# Nanobody variants against a bacterial N-acylneuraminate cytidylyltransferase

The target is bacterial N-acylneuraminate cytidylyltransferase, which activates sialic acid by forming CMP-sialic acid. The site comprises a helix end, the loop that follows it, and neighbouring strands, loops and a second helix.

Target sequence: MADEAEGTVLALIPARGGSKGVPGKNVREVAGKPLIAWTIEAARQATCIDRIVVSSDDAVILDVARAWGAETPFVRPAELARDETPGTDVVLHALQQLPGVAWVVLLQPTSPLRTAQDIDAAYALCQEKDAPACVSVTEVATPPWWMFRLSDEGRLRSFLPESERPQRRQEAPPLYALNGAVYVARADWLRRTRSFLTDETLAYVMPAERSIDIDTPLDLTTAACLLRERLPHGGA

Starting nanobody sequence: QLQLVESGGGLVQAGGSMRLSCAASGTVSARQMGWHRQAPGKQRELVAKITKYMTYYDDSVKGRFTISRDNTKNTVYLQMNSLKVEDTAVYYCAARSSDPDHPPYWGQGTQVTVSS

Computed backbone of the complex, before any changes:
């Protein structure tokens, strides 16, 4: 078998059981569905995706994932489910378990507002620009020159050199931050670089309302509201 | 170059059944294949998708339509049951290229008309 068969485009959804900010976050109901189900459904609808795998150490999460149409061909090892585990280690483990993956699309369940169209657009950018990776970003609301550390005494300490600060906030150049919603990479490239973020990585820009990342109960409430508004009948 | 030819469309009464076929000039066994439809004045929409690992159906057709393939005939099917007037559209077969830079292959379409 010298010719590589049509490689799989894998959606990988990492969901460990030990959430600190919101207990049971990945299976908590948001707008009528478990949080993870929004991401599974977006991946199923995306035209570029061939296979959907959830990586979890938690049996309940794995059961929910299967009920919503994802595969769970392995249980994530406990050493890869710790708070300090790098997200790329989880992806590289999945690639070791799954032969024939040409492209991996990492989809965090904490981004329930990312759509199938976002997945397809980020993937298409890689193909159109002949790039090995693309990650989603959103425009920063607060430029970094207006961010500060605080001293022990509560005094402002500059985060970036003051000499580089624009004179007014609205004069700052547009800047973008990772929103965590979509990470696309060619599998061979990711195995080599062990990072989604290099000088070869493209950005797919997403609007703020699809960039919500679930960390707190307030984030859940906000996401639920926005998900209901997207419904075809006026957000009921 | 993969060529796709749809057939099996026509006029059918509401509640009836119809099977669309998509004959391919090459292998379909591990390829992502899909059926899309376009009603007059609307955008083309994905109806069903089949990959090596899964099938997908739009909510509007789930439980009524079935996508399948016959690898020996290089043919993909869409079995449509319990047809509704809203299913009236031109149906297109699509195949993802093995070359990621190549756009999907499309057939020319087959008309399905559901009368009440």
């Amino acid at each position: 078998m010298a010719d590589e068969a049509e490689g799989t485009v894998l959606a990988l959804i990492p969901a460990r059981g030990g959430s600190k900010g919101v207990p049971g976050k990945n299976v908590r109901e948001v707008a009528g569905k478990p949080l993870i189900a929004w991401t599974i459904e977006a991946a199923r609808q995306a035209t570029c995706i061939d296979r959907i795998v959830v990586s979890s150490d938690d049996a309940v999460i794995l059961d929910v994932a299967r009920a919503w149409g994802a595969e769970t061909p392995f249980v994530r090892p406990a050493e890869l489910a710790r708070d300090e585990t790098p997200g790329t280690d989880v992806v590289l483990h999945a690639l070791q378990q799954l032969p024939g993956v040409a492209w991996v699309v990492l989809l965090q369940p904490t981004s329930p507002l990312r759509t199938a169209q976002d997945i397809d657009a980020a993937y298409a950018l890689c193909q159109e620009k002949d790039a090995p990776a693309c990650v989603s970003v959103t425009e920063v609301a607060t430029p970094p020159w207006w961010m500060f550390r605080l001293s022990d005494e509560g005094r402002l300490r500059s985060f970036l050199p003051e000499s580089e600060r624009p004179q007014r906030r609205q004069e700052a150049p547009p800047l973008y931050a990772l929103n965590g919603a979509v990470y696309v990479a060619r599998a061979d490239w990711l195995r080599r670089t062990r990072s989604f973020l290099t000088d070869e990585t493209l950005a797919y820009v997403m609007p703020a309302e699809r960039s919500i990342d679930i960390d707190t109960p307030l984030d859940l409430t906000t996401a639920a509201c926005l998900l209901r508004e997207r419904l075809p009948h006026g957000g009921a | 170059q993969l060529q796709l030819v749809e057939s099996g469309g026509g006029l059918v009464q509401a509640g009836g059944s119809m099977r669309l076929s998509c004959a391919a000039s090459g292998t379909v066994s591990a390829r992502q294949m899909g059926w899309h439809r376009q009603a007059p004045g609307k955008q083309r929409e994905l109806v069903a998708k089949i990959t090596k690992y899964m099938t997908y159906y739009d909510d509007s057709v789930k439980g009524r339509f079935t996508i399948s393939r016959d690898n020996t005939k290089n043919t993909v099917y869409l079995q449509m049951n319990s047809l509704k007037v809203e299913d009236t559209a031109v149906y297109y077969c699509a195949a993802r290229s093995s070359d990621p830079d190549h756009p999907p292959y499309w057939g020319q379409g087959t008309q399905v008309t559901v009368s009440s």

Numbering is sequential along each chain and follows no antibody scheme. Each candidate introduces mutations into the reference, the best nanobody so far. All structures and outcomes are computational predictions, not measurements.

## 1. K49H

As a result of K49H, predicted affinity is lost. Binder Lys49, in CDR2, hydrogen-bonds to the backbone of target Arg44, Ala46 and Ile49. Histidine keeps only the Arg44 bond and rests against target Gln45 and Thr47, while binder Gln32 loses its bond to target Asp50. Lysine's long, charged side chain probably better suits the carbonyls at this helix end.

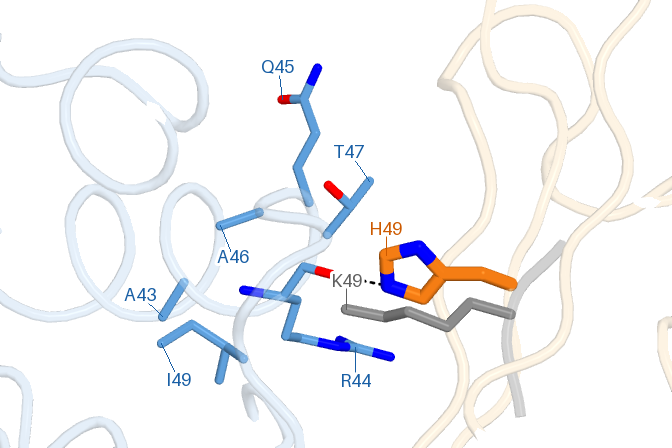
K49H near target Arg44, Ala46 and Ile49, with the old side chain gray, the new one orange and target residues blue. In every panel, a dashed line is a polar contact in that particular model; a bond that most other predictions lack is treated as absent in the text.

## 2. T51K

Against the reference, T51K is predicted to leave a far poorer binder. Binder Thr51, in CDR2, lies against target Asp50 and hydrogen-bonds to its backbone. With lysine, the nanobody cannot be placed reliably. Despite the nearby negative charge, there may be too little room for a long side chain.

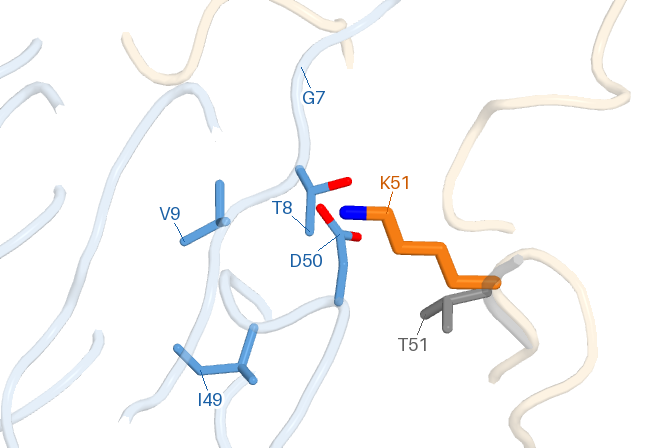
T51K, overlaid on the reference pose, near target Thr8, Val9 and Asp50.

## 3. T51V, Y53P, Y56F, D101R

The variant with T51V, Y53P, Y56F and D101R is a far weaker predicted binder than the reference. No dependable pose emerges. In CDR2, valine lacks the hydroxyl of binder Thr51, and proline removes the Tyr53 ring that meets target Thr8, Asp50 and Arg51. Either could matter, but neither is separated from the other mutations.

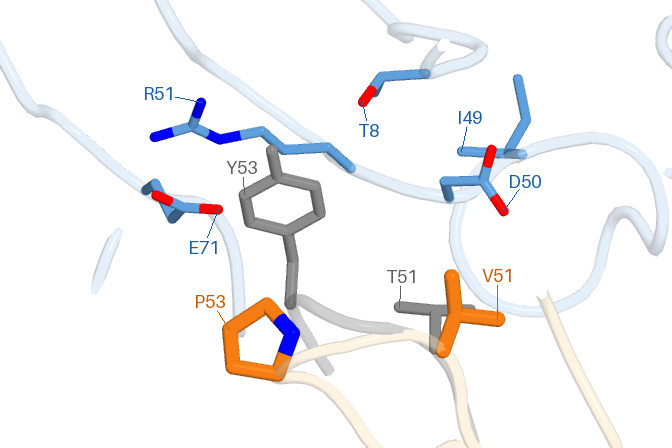
Y53P and T51V, overlaid on the reference pose, near target Thr8, Asp50 and Arg51.

## 4. Y53G

With the reference as the baseline, Y53G sharply lowers computed affinity. Glycine cannot replace the tyrosine's packing against target Thr8, Asp50 and Arg51, and the pose becomes uncertain. Lost surface and a more flexible CDR2 are both plausible causes.

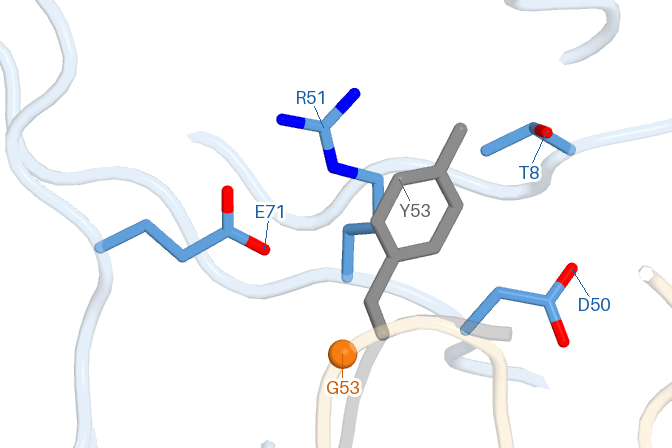
Y53G beside target Thr8, Asp50, Arg51 and Glu71.

## 5. D101S

Introduced into the starting nanobody, D101S is a predicted improvement for binding. Binder Asp101, in CDR3, sits near target Asp130, which is also negatively charged. Serine makes no persistent contact, so the gain probably reflects relief of repulsion. This candidate becomes the reference.

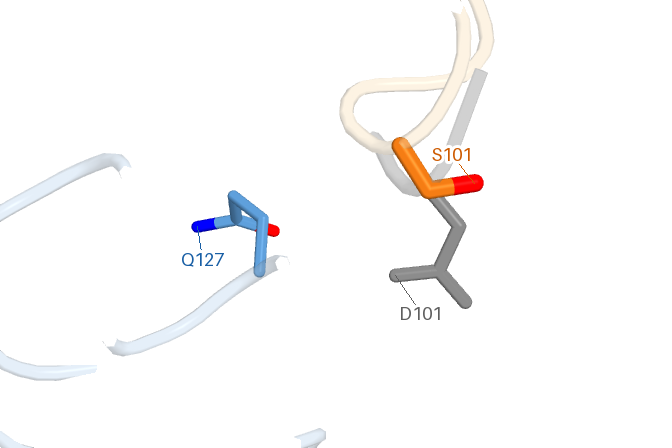
D101S near target Gln127.

## 6. T51K

As a result of T51K, now alongside binder Ser101, predicted affinity falls steeply. Threonine's close fit against target Asp50 again gives way to an uncertain pose. Removing a repulsion in CDR3 apparently cannot compensate for disrupting this CDR2 contact.

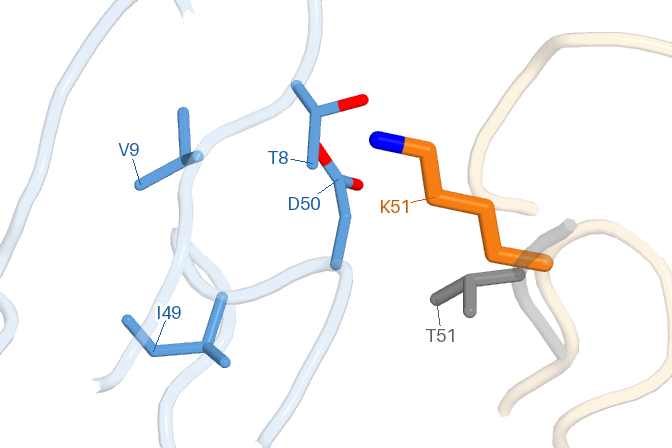
T51K, overlaid on the reference pose, near target Val9, Ile49 and Asp50.

## 7. Y53W

Against the reference, Y53W is predicted to leave binding about unchanged. Here the tyrosine contacts target Asp50 and Arg51, and tryptophan additionally reaches Thr8 and Glu71. The wider contact brings no clear benefit, suggesting that a smaller ring already supplies the useful packing. The binder keeps Tyr53.

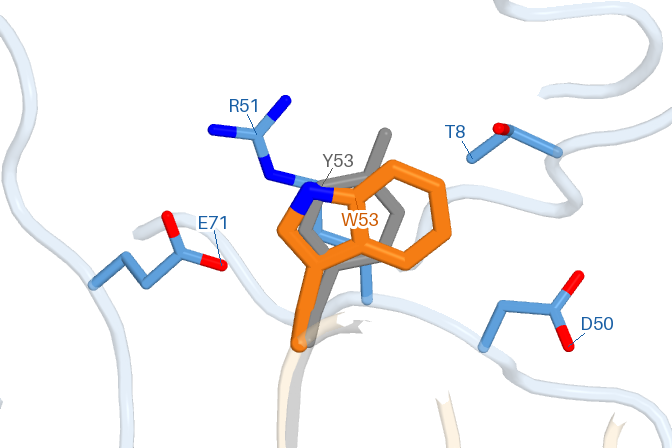
Y53W beside target Thr8, Asp50, Arg51 and Glu71.

## 8. Q32Y, K49T, Y56K, S98T

The variant with Q32Y, K49T, Y56K and S98T is modelled as a far weaker binder than the reference. Binder Gln32, in CDR1, hydrogen-bonds to target Asp50 and the backbone of Thr47 and Ile49, whereas tyrosine only grazes this loop. Binder Thr49 loses the lysine's backbone bonds, although Lys56 takes over those to target Ala46 and Ile49.

The pose shifts, and a salt bridge to target Asp50 passes from binder Arg96 to Arg31. The disrupted hydrogen-bond network probably explains the loss, but no single mutation can be blamed.

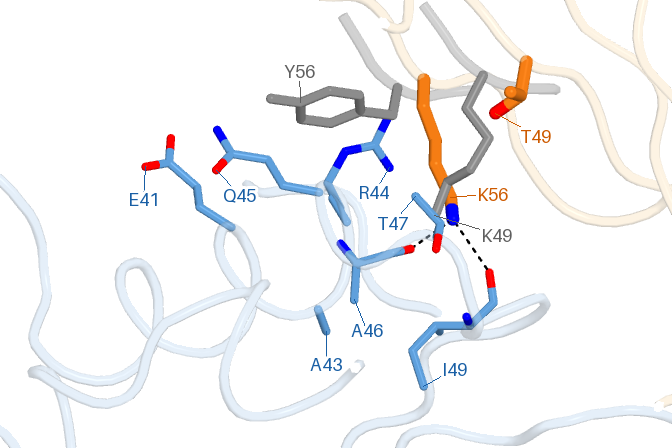
Y56K and K49T near target Arg44, Ala46 and Ile49.

## 9. Y53F, Y56I, D99E, P100G

Introduced together, Y53F, Y56I, D99E and P100G improve predicted binding. Binder Phe53 retains contact only with target Arg51, and Ile56 only with target Arg44. In CDR3, Gly100 gives up the proline's contact with target Gln127, and position 99 remains unengaged.

The pose shifts, costing binder Gln32 and Lys49 some backbone bonding. Meanwhile, binder Arg31 settles against target Gly7 and Asp50 and hydrogen-bonds to the Gly7 backbone. This CDR1 engagement may outweigh the losses, though its cause is not isolated. All four mutations are carried forward.

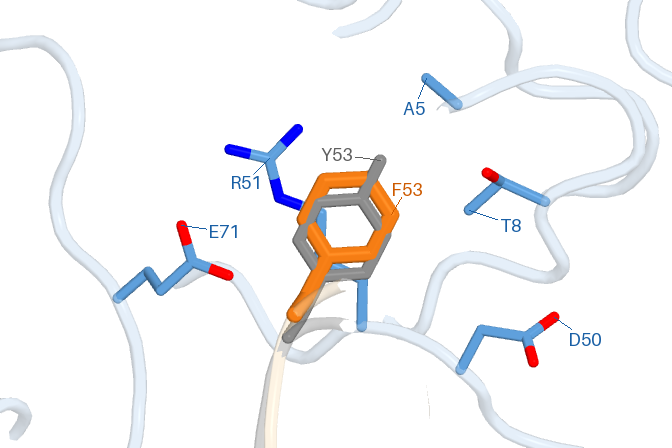
Y53F beside target Thr8, Asp50 and Arg51.

## 10. Q32N, I56Y

With the new reference as the baseline, Q32N and I56Y raise computed affinity. Binder Asn32 preserves the glutamine's bonds to target Asp50 and the Thr47 backbone with a shorter side chain. Binder Tyr56 extends the packing from target Arg44 to Gln45.

Binder Lys49 and Thr55 gain hydrogen bonds to target Arg44, and binder Lys62 no longer sits close to that like charge. Better seating at the helix end may explain the gain, which belongs to the pair. This candidate becomes the reference.

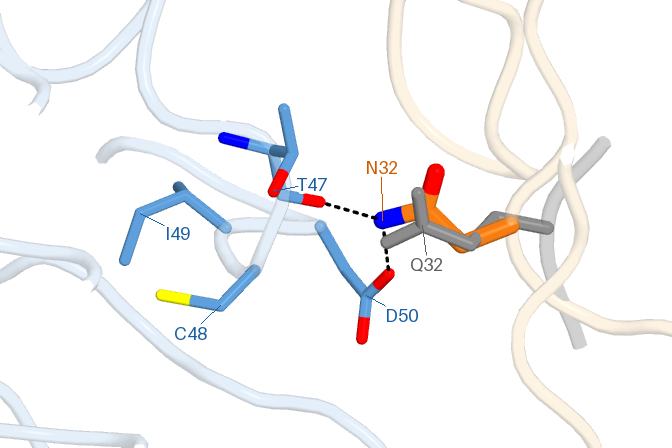
Q32N beside target Thr47, Cys48, Ile49 and Asp50.

## 11. R96Y

As a result of R96Y, much predicted affinity is lost. Binder Arg96, in CDR3, hydrogen-bonds to the backbone and side chain of target Thr47 and lies against Cys48. Tyrosine merely rests on Thr47.

In the shifted pose, binder Arg31 loses its salt bridge to target Asp50, and binder His102 leaves target Ala124 and Gln127. New hydrogen bonds to target Ile49 and Tyr123 do not compensate. Arginine's reach and hydrogen-bond donors appear to steady the wider interface.

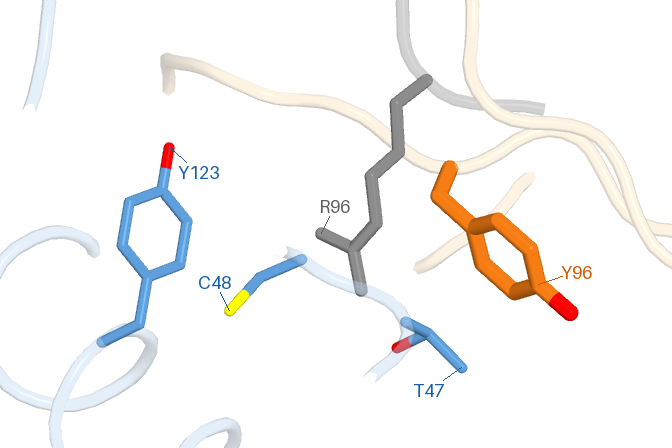
R96Y near target Thr47, Cys48 and Tyr123.

## 12. R31F, N32S, T51S, R96I

Against the reference, R31F, N32S, T51S and R96I are predicted to leave a far poorer binder. Binder Phe31 loses the arginine's contacts with target Gly7 and Asp50, and neither Ser32 nor Ile96 hydrogen-bonds to target Thr47. The pose moves, and binder His102 loses contacts with the second helix.

Binder Ser51 preserves the threonine's interactions, consistent with a small hydroxyl side chain fitting there. The polar losses elsewhere are likelier causes, although their shares are unresolved.

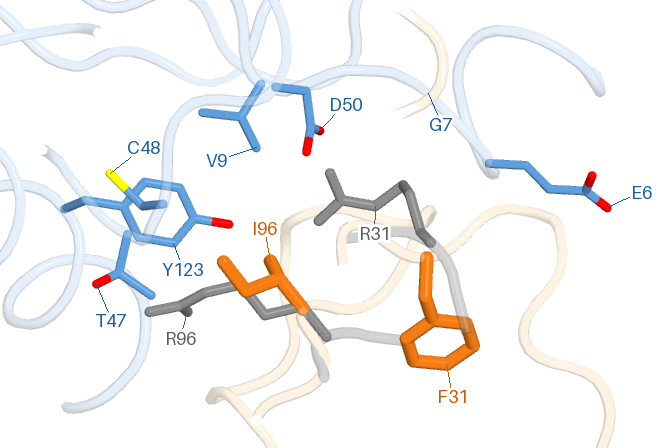
R31F and R96I near target Gly7, Thr47 and Asp50.

## 13. R31W, G100K

The variant with R31W and G100K is a weaker predicted binder than the reference. Binder Trp31 only brushes target Glu6, forfeiting the Gly7 hydrogen bond and Asp50 salt bridge. Binder Lys100 adds only glancing contacts, and His102 disengages from target Glu128. Aromatic bulk seems a poor substitute for arginine's charge, but G100K may also contribute.

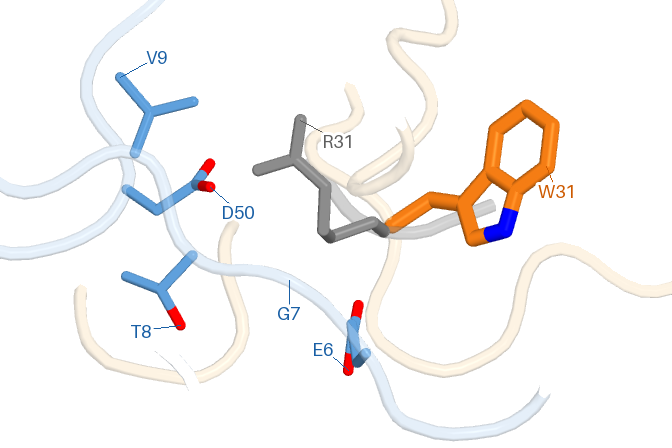
R31W near target Glu6, Gly7 and Asp50.

## 14. Y56S

With the reference as the baseline, Y56S keeps computed affinity about level. Serine loses the ring's contact with target Gln45 but still touches Arg44 and hydrogen-bonds to its backbone. The backbone of binder Tyr57 gains a bond to target Gln45, while binder Leu46 and Lys49 meet target Thr47. These gains may offset the missing ring. The reference keeps Tyr56.

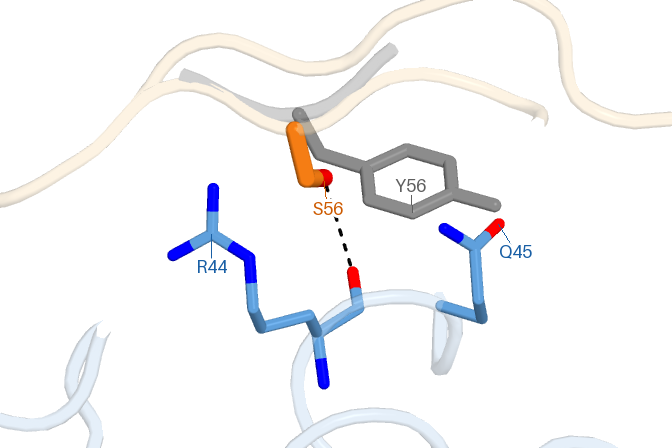
Y56S beside target Arg44 and Gln45.

## 15. S98T

Introduced alone, S98T is predicted to be essentially neutral for binding. At this CDR3 position, serine and threonine both skim target Glu6 and Gly7, so the added methyl group probably has little to engage. The mutation is not retained.

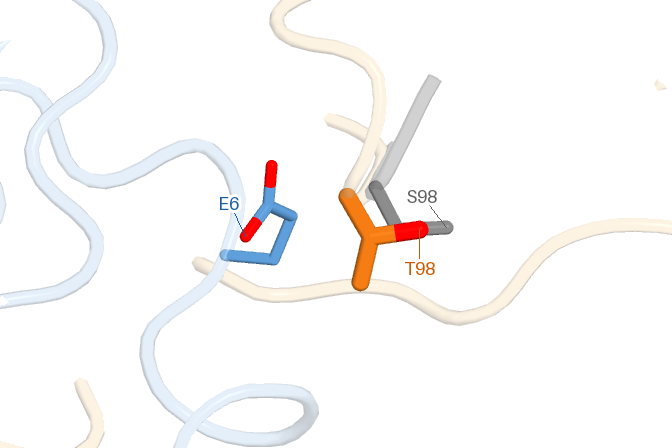
S98T near target Glu6.

## 16. F53Y, E99D, S101N, H102T

As a result of F53Y, E99D, S101N and H102T, predicted affinity declines. Binder Tyr53 still meets target Arg51, binder Asp99 remains unengaged, and Asn101 scarcely reaches target Gln127. In CDR3, Thr102 loses the histidine's packing against target Ala124, Gln127 and Glu128 and its hydrogen bond to Glu128. That loss is the likeliest explanation, although H102T is not tested alone. The reference stands.

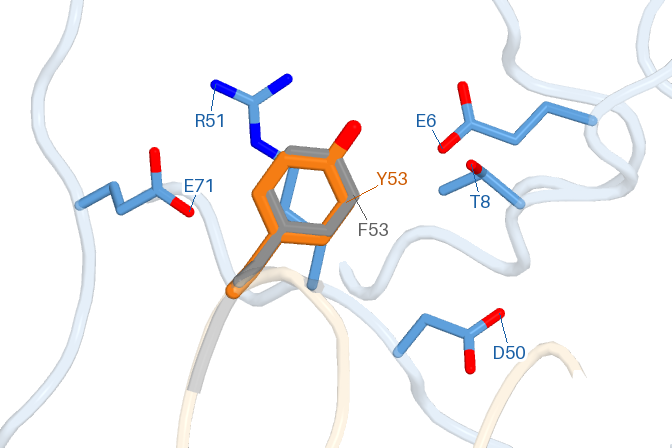
F53Y beside target Thr8, Asp50 and Arg51.

## Overall result and interface preferences

Candidate 10 is the best design, with a confidently modelled interface and far better predicted binding than the start. It carries Q32N, Y53F, D99E, P100G and D101S.

Final sequence: QLQLVESGGGLVQAGGSMRLSCAASGTVSARNMGWHRQAPGKQRELVAKITKFMTYYDDSVKGRFTISRDNTKNTVYLQMNSLKVEDTAVYYCAARSSEGSHPPYWGQGTQVTVSS

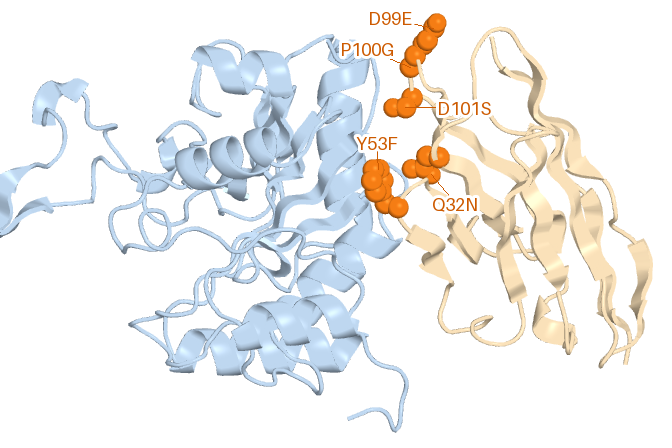
The final complex, with the target pale blue, the binder pale orange and side chains that differ from the start as orange spheres.

The predictions favor a binder that hydrogen-bonds along target Arg44 to Asp50, especially to its exposed backbone. On the binder, this means lysine at 49, arginine at 96, an amide at 32 and a small hydroxyl side chain at 51. Binder Arg31 complements target Asp50, and binder His102 engages the second helix, though their mutations are only tested in combinations.

For packing, the models favor an aromatic ring at binder position 53, beside the unvaried Met54, which contacts target Ile49, Asp50 and Ile52. Binder position 56 accepts tyrosine or serine, and 98 accepts serine or threonine. The predictions disfavor lysine at 51, glycine at 53, aspartate at 101 near target Asp130, and exchanging the long, basic side chains at 31, 49 and 96 for rings or shorter groups.